The target was an HMA domain-containing protein from Campylobacterales.

Target sequence: MKKVLLSLAALVAVAGADQLVKLNVSGMTCPACVKNVKESLSEVKGVKESSVYLKEGRAEVKAAEGTKPEAMCDAIKQAGYGCKVVK

Starting antibody Fv, with heavy (HC) and light (LC) chains each numbered sequentially: VH: QVQLVQSGAEVKKPGASVKVSCKASGYTFTFYDMNWMRQAPGQGLEWMGWIDTDDGSTTYADKFQGRVTFTLDTSISTAYMELSRLRSDDTAVYYCARSGFSSGGRPSYFNIWGQGTLVTVSS VL: DVVMTQSPLSLPVTLGQPASISCRSSQSLLNSNGRTRLHWYLQKPGQSPQLLIYLASNRKSGVPDRFSGSGSGTDFTLKISRVEAEDVGVYYCMQSLQSPHTFGQGTKLEIK

Predicted starting complex, target first:
């Protein structure tokens, strides 16, 4: 049973598991900024969902396994905001 | 500034090939997929296919399968489209466009477009 | 292939008046995760296309709020609440649900 589950997990692991990436986002001053950040993140390959918290200056991003957190910050910087990946 | 800059206009004879370049700047090239469209004079837009800029895999619209090739040079953030065995009805403006939503590995919408490259095919 | 049909193909409009463009698809554009893969572009005279609306109703950043998109399933509408001179050009709807991705024929908006 354990070997069969590992084999099935190995076959399914080709699809990968989602990851949650936390970002610090600076320069967001209004609700329109939140929309801009969410839009920019949605354009990154592998990003599935995002939550952007204006008051806290942070974002949480659900993405496919293998999606580079650097791509998320790159997108936010393209929109005109600061970004750092939370380690 | 995020932009796509394409190579200049081309005049070709029937039976020749053309290779159009699309240079990206202002973002990390391999983080977004590249699409190619064309527009014949006075006509609408036609999607030709796309390339995954990270792994190089391609999808071609059936109409162009066997005549079109998409390639990349990631060291200079450039995508290429080559169309072979040109015919007069291949006369069109060719566009590259960055796709914005690629969930499931499929292009979604095109948020950044190149300026277009006119290819004229005439005897 | 998914056929995209726009109407009208020619749309003369008086400045300051509303405009409405219809787009119909030959099949539903709703994907399995609940997203409607219908998008609108404007091609101004002598320019490349630019994105206006994505996923049926989302206005791209920087697009004026006089533009709105609506609809679901197979029937979609782009509305301009008050047409301005800069709105002149050809409007295209596009589906990205199935390969090949296909555009409507275009609607040419002109000031009369």
């Amino acid at each position: 049973m354990k070997k069969v589950l590992l084999s099935l997990a190995a076959l399914v692991a080709v699809a990968g598991a989602d990851q949650l990436v936390k970002l610090n986002v600076s320069g967001m001053t209004c609700p329109a900024c939140v929309k801009n950040v969410k839009e920019s993140l949605s354009e990154v390959k592998g990003v599935k969902e995002s939550s952007v918290y204006l008051k806290e200056g942070r974002a949480e991003v659900k993405a496919a396994e293998g999606t580079k957190p650097e791509a998320m910050c790159d997108a936010i910087k393209q929109a005109g905001y600061g970004c750092k990946v939370v380690k | 500034q995020v932009q796509l800059v394409q190579s200049g206009a081309e005049v070709k004879k029937p039976g020749a090939s053309v290779k159009v370049s699309c240079k990206a700047s202002g973002y990390t090239f391999t983080f977004y997929d590249m699409n190619w469209m064309r527009q014949a004079p006075g006509q609408g837009l036609e999607w030709m296919g796309w390339i995954d800029t990270d792994d190089g895999s391609t999808t071609y619209a059936d109409k162009f399968q066997g005549r079109v090739t998409f390639t990349l040079d990631t060291s200079i953030s450039t995508a290429y489209m080559e169309l072979s065995r040109l015919r007069s009805d291949d006369t069109a403006v060719y566009y590259c466009a960055r796709s914005g939503f690629s969930s499931g590995g499929r292009p979604s919408y095109f948020n950044i477009w190149g300026q277009g490259t006119l290819v004229t095919v005439s005897s | 292939d998914v056929v995209m049909t726009q109407s009208p193909l020619s749309l003369p409009v008086t400045l300051g008046q509303p405009a409405s463009i219809s787009c119909r698809s030959s099949q539903s554009l709703l994907n399995s995760n609940g997203r409607t893969r219908l998008h609108w572009y404007l091609q101004k005279p002598g320019q490349s296309p630019q994105l206006l609306i994505y996923l049926a109703s989302n206005r791209k950043s920087g697009v004026p709020d006089r533009f709105s998109g609506s609809g679901s399933g197979t029937d979609f509408t782009l509305k301009i609440s008050r047409v301005e001179a800069e709105d002149v050009g050809v409007y295209y709807c596009m589906q990205s649900l199935q390969s090949p991705h296909t555009f409507g024929q275009g609607t040419k908006l002109e000031i009369k």

All structures and effects on binding described here were computed, and none was measured experimentally.

## Mutant 1: HC S103

The change HC S103→G, in CDR-H3, left predicted binding about the same. Neither serine nor glycine made a steady contact with the target, which suggests that the hydroxyl group had contributed little. The starting sequence remained the working design.

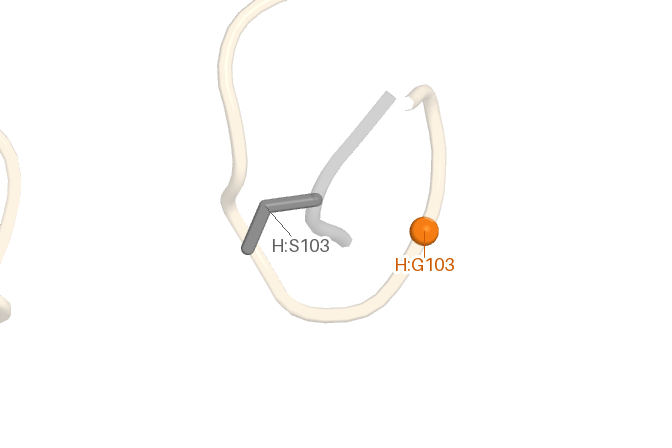
HC S103→G, with the old side chain gray and the new one orange; target residues, blue in close-ups, are too distant to be drawn here. In every panel, a dashed line is a polar contact in that particular model; the text counts only contacts that most of the models share.

## Mutant 2: HC G100, F101 and P107

Combining HC G100→R/F101→R/P107→Y gave a large predicted loss, and the mutant was discarded. Of these CDR-H3 residues, HC G100 had grazed target E43, HC F101 had grazed target S42 and E43, and HC P107 had made no steady contact. The mutant could not be placed on the target with confidence. Although arginine complements glutamate in charge, two long side chains may have been too bulky for this spot on the helix. No single change could be blamed.

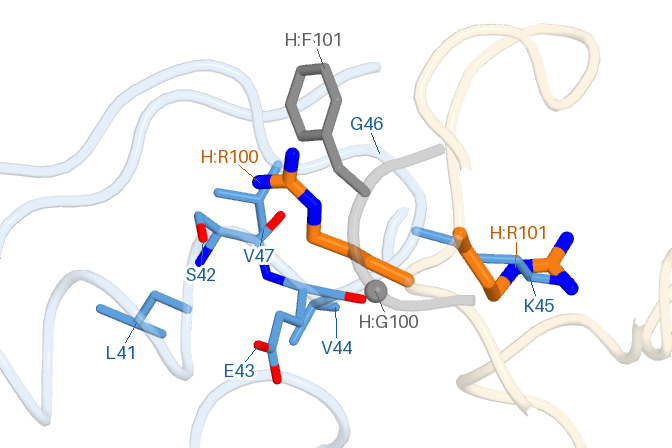
HC G100→R/F101→R laid onto the earlier design's pose, with target residues L41 through V47.

## Mutant 3: HC S99 and G100, LC S61

Computed binding went down sharply with HC S99→K/G100→R and LC S61→N, so none was kept. Both HC positions had lightly touched target E43, while LC S61, in CDR-L2, had hydrogen-bonded to target N36 and E39. No reliable complex emerged for the mutant. Each change enlarged a small residue at the interface, so crowding in CDR-H3 and disruption of the serine's hydrogen bonds were both plausible causes.

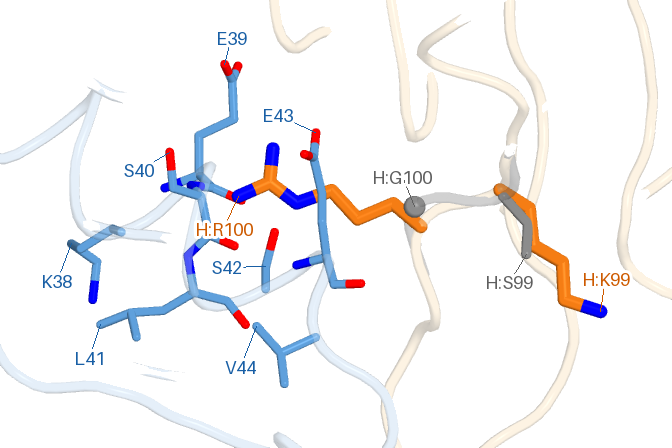
HC S99→K/G100→R laid onto the earlier design's pose, with target residues K38 through V44.

## Mutant 4: HC G26, LC Y54 and K60

HC G26→P with LC Y54→S/K60→S was predicted to be severely damaging and was set aside. The framework residue LC Y54 had packed against target E39 and hydrogen-bonded to it, and LC K60, in CDR-L2, had formed salt bridges with target E39 and E43. HC G26 had only brushed target Q78. The mutant's placement was uncertain. Serine lacks both the reach of tyrosine and the charge of lysine, so the glutamates probably lost their partners, although proline may also have distorted CDR-H1.

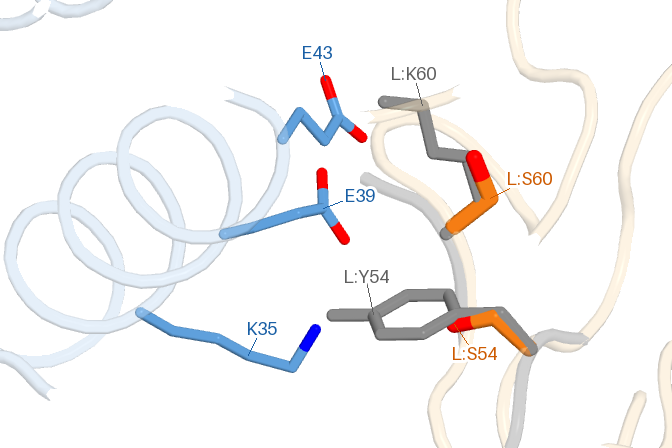
LC Y54→S/K60→S laid onto the earlier design's pose, with target K35, E39 and E43.

## Mutant 5: HC S102

HC S102→D produced a predicted gain. The serine had made no steady contact, whereas the aspartate lightly touched target S42 and V47, and neighboring HC F101 now packed against target E43. Because the aspartate's own contacts were marginal, it may have acted indirectly, by settling CDR-H3 against the target. This mutant became the working design.

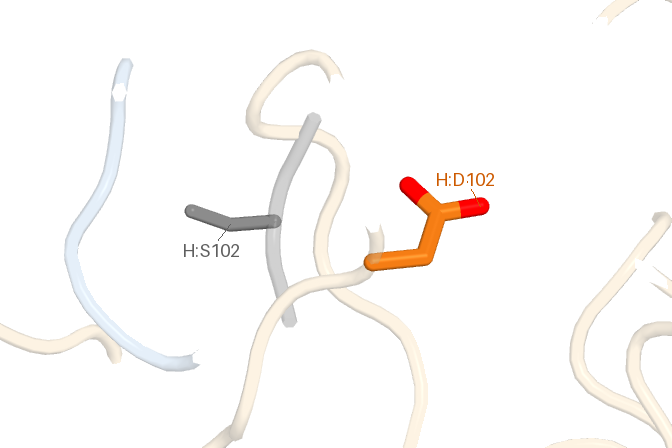
HC S102→D, with the old binder laid onto the new pose and no target residue near enough to be drawn.

## Mutant 6: HC G100 and F101

The double mutant HC G100→V/F101→Y was a better predicted binder, and both changes were carried forward. Valine packed against target E43, which glycine had scarcely reached. Phenylalanine had packed against target E43, V44 and K45; tyrosine kept the contact with the lysine and made a backbone-to-backbone hydrogen bond with the glutamate. HC Y109 also gained a hydrogen bond to target E43.

In exchange, HC Y32 stopped packing against target E43, HC D52 lost a salt bridge to target K45, and LC R59 lost a backbone hydrogen bond to target K35. A compact side chain beside a retained aromatic ring apparently fitted the end of this helix, though the two contributions could not be separated.

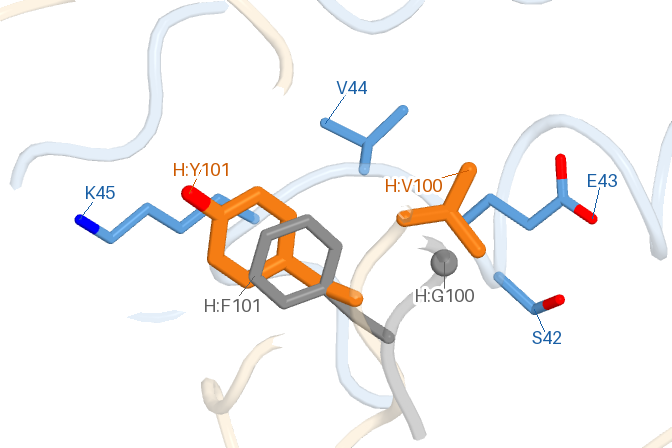
HC G100→V/F101→Y, with target S42, E43, V44 and K45.

## Mutant 7: LC K60

Reversing a charge with LC K60→D caused a large predicted loss. In the working design the lysine only grazed target E39, and the mutant yielded no dependable pose. So light a contact hardly explained the size of the effect. More likely, aspartate was repelled by target E39 and E43, the lysine's salt-bridge partners in the starting design. Lysine was retained.

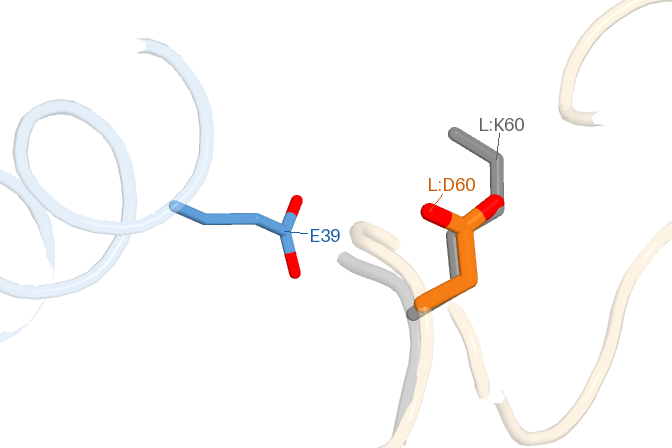
LC K60→D laid onto the earlier design's pose, with target E39.

## Mutant 8: HC Y32

HC Y32→R, in CDR-H1, made a far poorer predicted binder and was not adopted. Tyrosine had hydrogen-bonded to target Q78. Arginine lost that bond and merely skimmed target E43, V44 and A75, forming no salt bridge. An aromatic ring probably suited this partly nonpolar surface better than a flexible side chain with an unpaired charge.

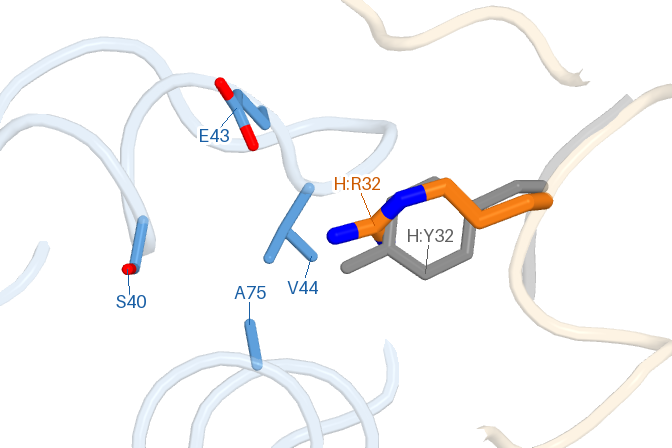
HC Y32→R, with the old binder laid onto the new pose beside target S40, E43, V44 and A75.

## Mutant 9: HC S57 and Y101

With HC S57→E/Y101→R, computed binding went down steeply, and the working design stood. HC S57, in CDR-H2, had had no steady target contact, while HC Y101 had bonded to the backbone of target E43 and rested against target K45. The mutant had no well-defined pose. An aromatic ring can lie along a lysine's hydrocarbon chain, whereas arginine brings a like charge beside it. This offered a plausible explanation, but an effect of the new glutamate could not be excluded.

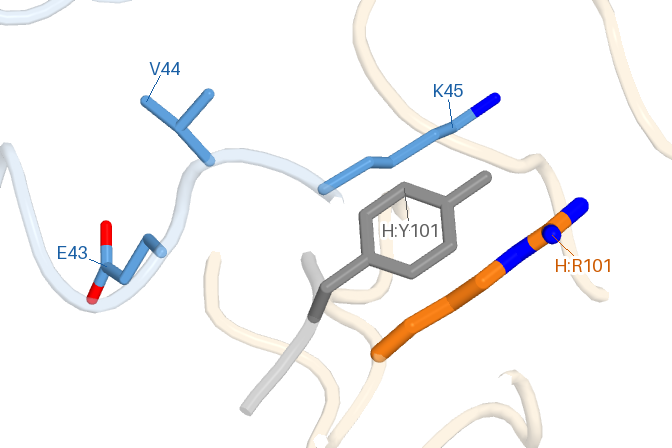
HC Y101→R, with target E43, V44 and K45.

## Mutant 10: HC G105

HC G105→T was predicted to be advantageous and joined the working design. Glycine had made no steady contact, but threonine packed against target K45, and adjacent HC G104 gained a backbone-to-backbone hydrogen bond with target G46. Threonine is branched and restricts the backbone more than glycine does, so it may have both added contact surface and held CDR-H3 in register with the target loop.

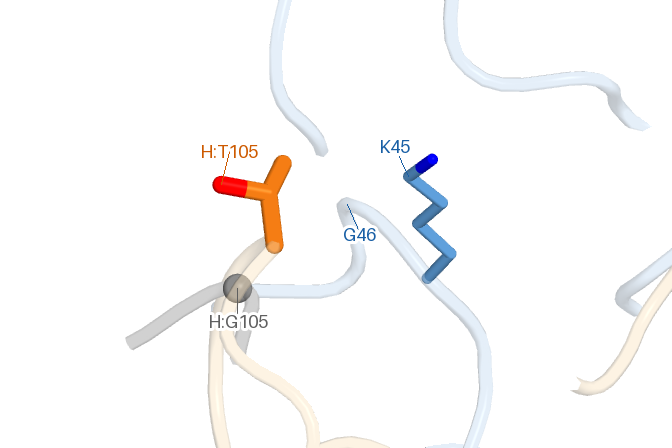
HC G105→T, with target K45 and G46.

## Mutant 11: HC T28, Y32 and S103

HC T28→V/Y32→A/S103→A led to a large predicted loss and was dropped. HC T28 had hydrogen-bonded to target D74 through both backbone and side chain. HC Y32 had lightly touched target E43, V44, D74, A75 and Q78, and HC S103 had grazed target S42, V47 and K48. The new complex could not be modeled reliably. Valine resembles threonine in shape but has no hydroxyl to offer the aspartate, and removing the tyrosine ring may have left a gap. The individual effects remained unresolved.

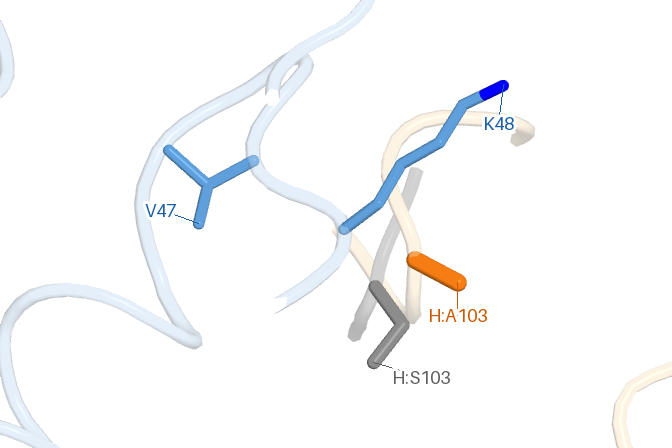
HC S103→A, with target V47 and K48.

## Mutant 12: HC F29

The HC F29→L mutant was a poorer predicted binder, so phenylalanine stayed. Neither residue contacted the target steadily, yet packing was lost between HC T105 and target K45 and between HC Y109 and target E43. Direct contacts at this CDR-H1 position did not explain the result. The phenylalanine may have supported the binding loops from within the antibody.

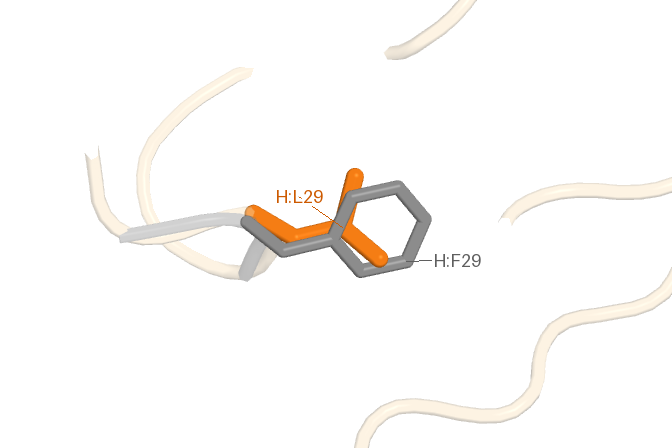
HC F29→L, with no target residue near enough to be drawn.

## Mutant 13: HC D33 and Y109, LC R35

HC D33→V/Y109→R with LC R35→K was predicted to be tolerated, but offered no advantage and was not carried forward. Neither HC position 33 nor LC position 35 made a steady contact before or after. At HC position 109, a salt bridge with target E43 replaced the tyrosine's hydrogen bond and packing. Meanwhile, LC K60 lost its salt bridges to target E39 and E43, and LC S61 lost a hydrogen bond to target E39. The new ion pair may simply have offset these losses.

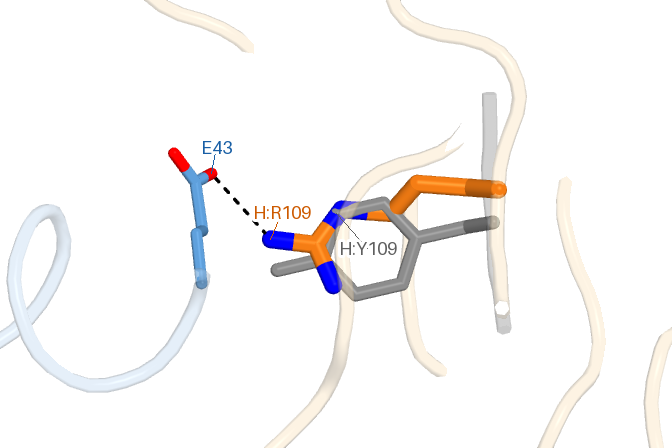
HC Y109→R, with target E43.

## Mutant 14: HC S103, LC N31 and H101

When HC S103→G was combined with LC N31→A/H101→F, computed binding went up, and all three changes entered the working design. The light contacts of HC position 103 shifted from target S42, V47 and K48 to target G46, V47 and K48. The LC positions, in CDR-L1 and CDR-L3, had no steady contact in either form.

Elsewhere, HC D33 gained a salt bridge with target K45, while HC Y109 lost its hydrogen bond and packing with target E43 and LC S61 lost a hydrogen bond to target E39. These exchanges did not clearly explain the gain. HC S103→G alone had been neutral in the starting design, so the benefit may have depended on the LC changes or on the remodeled CDR-H3.

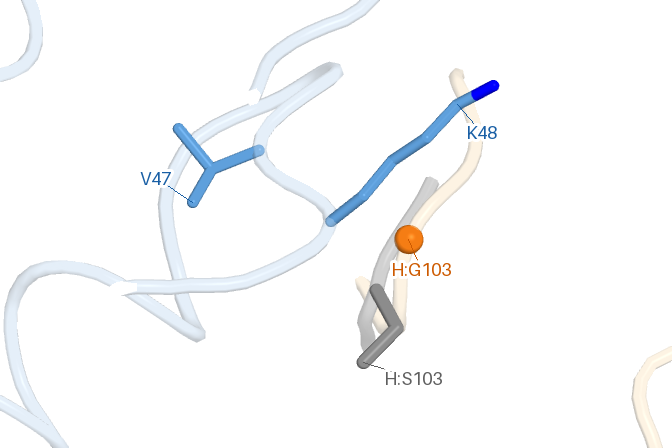
HC S103→G, with target V47 and K48.

## Mutant 15: HC F31 and Y101

HC F31→R/Y101→R was predicted to be highly damaging and was rejected. HC F31, in CDR-H1, had packed against target E70, A71 and D74. HC Y101 had packed against target V44 and K45 while bonding to the backbone of target E43. No convincing pose was found for the mutant. Any attraction to the acidic residues apparently failed to make up for the lost aromatic packing. Both mutants containing HC Y101→R fared badly, although neither isolated that change.

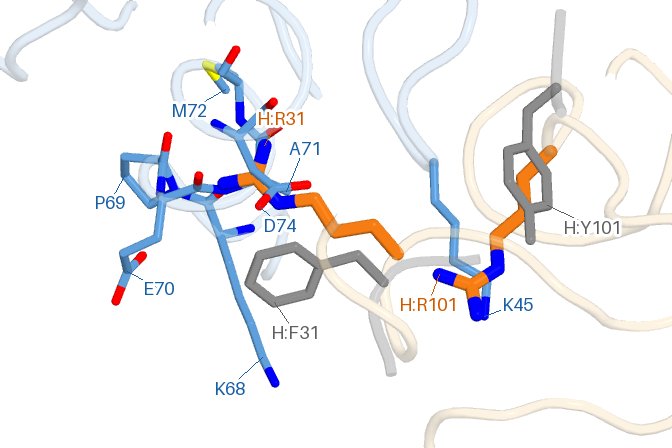
HC F31→R/Y101→R laid onto the earlier design's pose, with target residues including K45, K68, E70, A71 and D74.

## The final design and the target's preferences

Mutant 14 was the best design overall and a far better predicted binder than the start. It carried HC G100→V/F101→Y/S102→D/S103→G/G105→T and LC N31→A/H101→F, and its interface was modeled with confidence.

Final sequence: VH: QVQLVQSGAEVKKPGASVKVSCKASGYTFTFYDMNWMRQAPGQGLEWMGWIDTDDGSTTYADKFQGRVTFTLDTSISTAYMELSRLRSDDTAVYYCARSVYDGGTRPSYFNIWGQGTLVTVSS VL: DVVMTQSPLSLPVTLGQPASISCRSSQSLLASNGRTRLHWYLQKPGQSPQLLIYLASNRKSGVPDRFSGSGSGTDFTLKISRVEAEDVGVYYCMQSLQSPFTFGQGTKLEIK

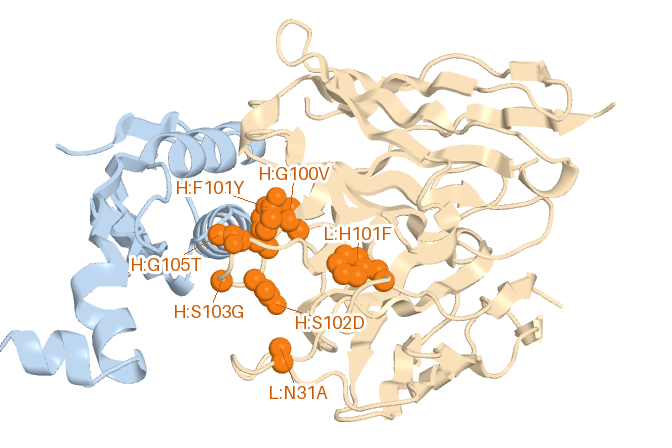
The whole final complex, with the target pale blue, the binder pale orange and the side chains that differ from the start as orange spheres.

The predictions favored a binder that engaged three neighboring surfaces. Along target E43 to G46, they favored a compact nonpolar residue at HC 100, an aromatic ring at HC 101, aspartate at HC 102 and threonine at HC 105, with backbone hydrogen bonds from HC Y101 and G104. Acidic side chains complemented the nearby lysines: HC D33 and D52 paired with target K45, and HC D54 with target K68.

On the target helix bearing E70 to Q78, the favored arrangement kept a hydroxyl at HC T28 for target D74 and aromatic rings at HC F31 and Y32, with HC V2, Y27 and R98 also meeting target Q78. On the target helix bearing N36, E39 and E43, it kept hydrogen-bonding groups at LC Y54, LC S61 and HC N111, and a positive charge at LC K60.

The predictions argued against an acidic residue at LC 60, against shortening LC Y54 and K60 together, and against leucine in place of HC F29. They also discouraged adding positive charge merely because acidic target residues lay nearby. Every mutant with arginine or lysine at HC 31, 32, 99, 100 or 101 showed a large predicted loss, although most carried several changes, while arginine at HC 109 was tolerated in combination. Close packing and backbone pairing by CDR-H3 appeared to be the more productive route to predicted binding.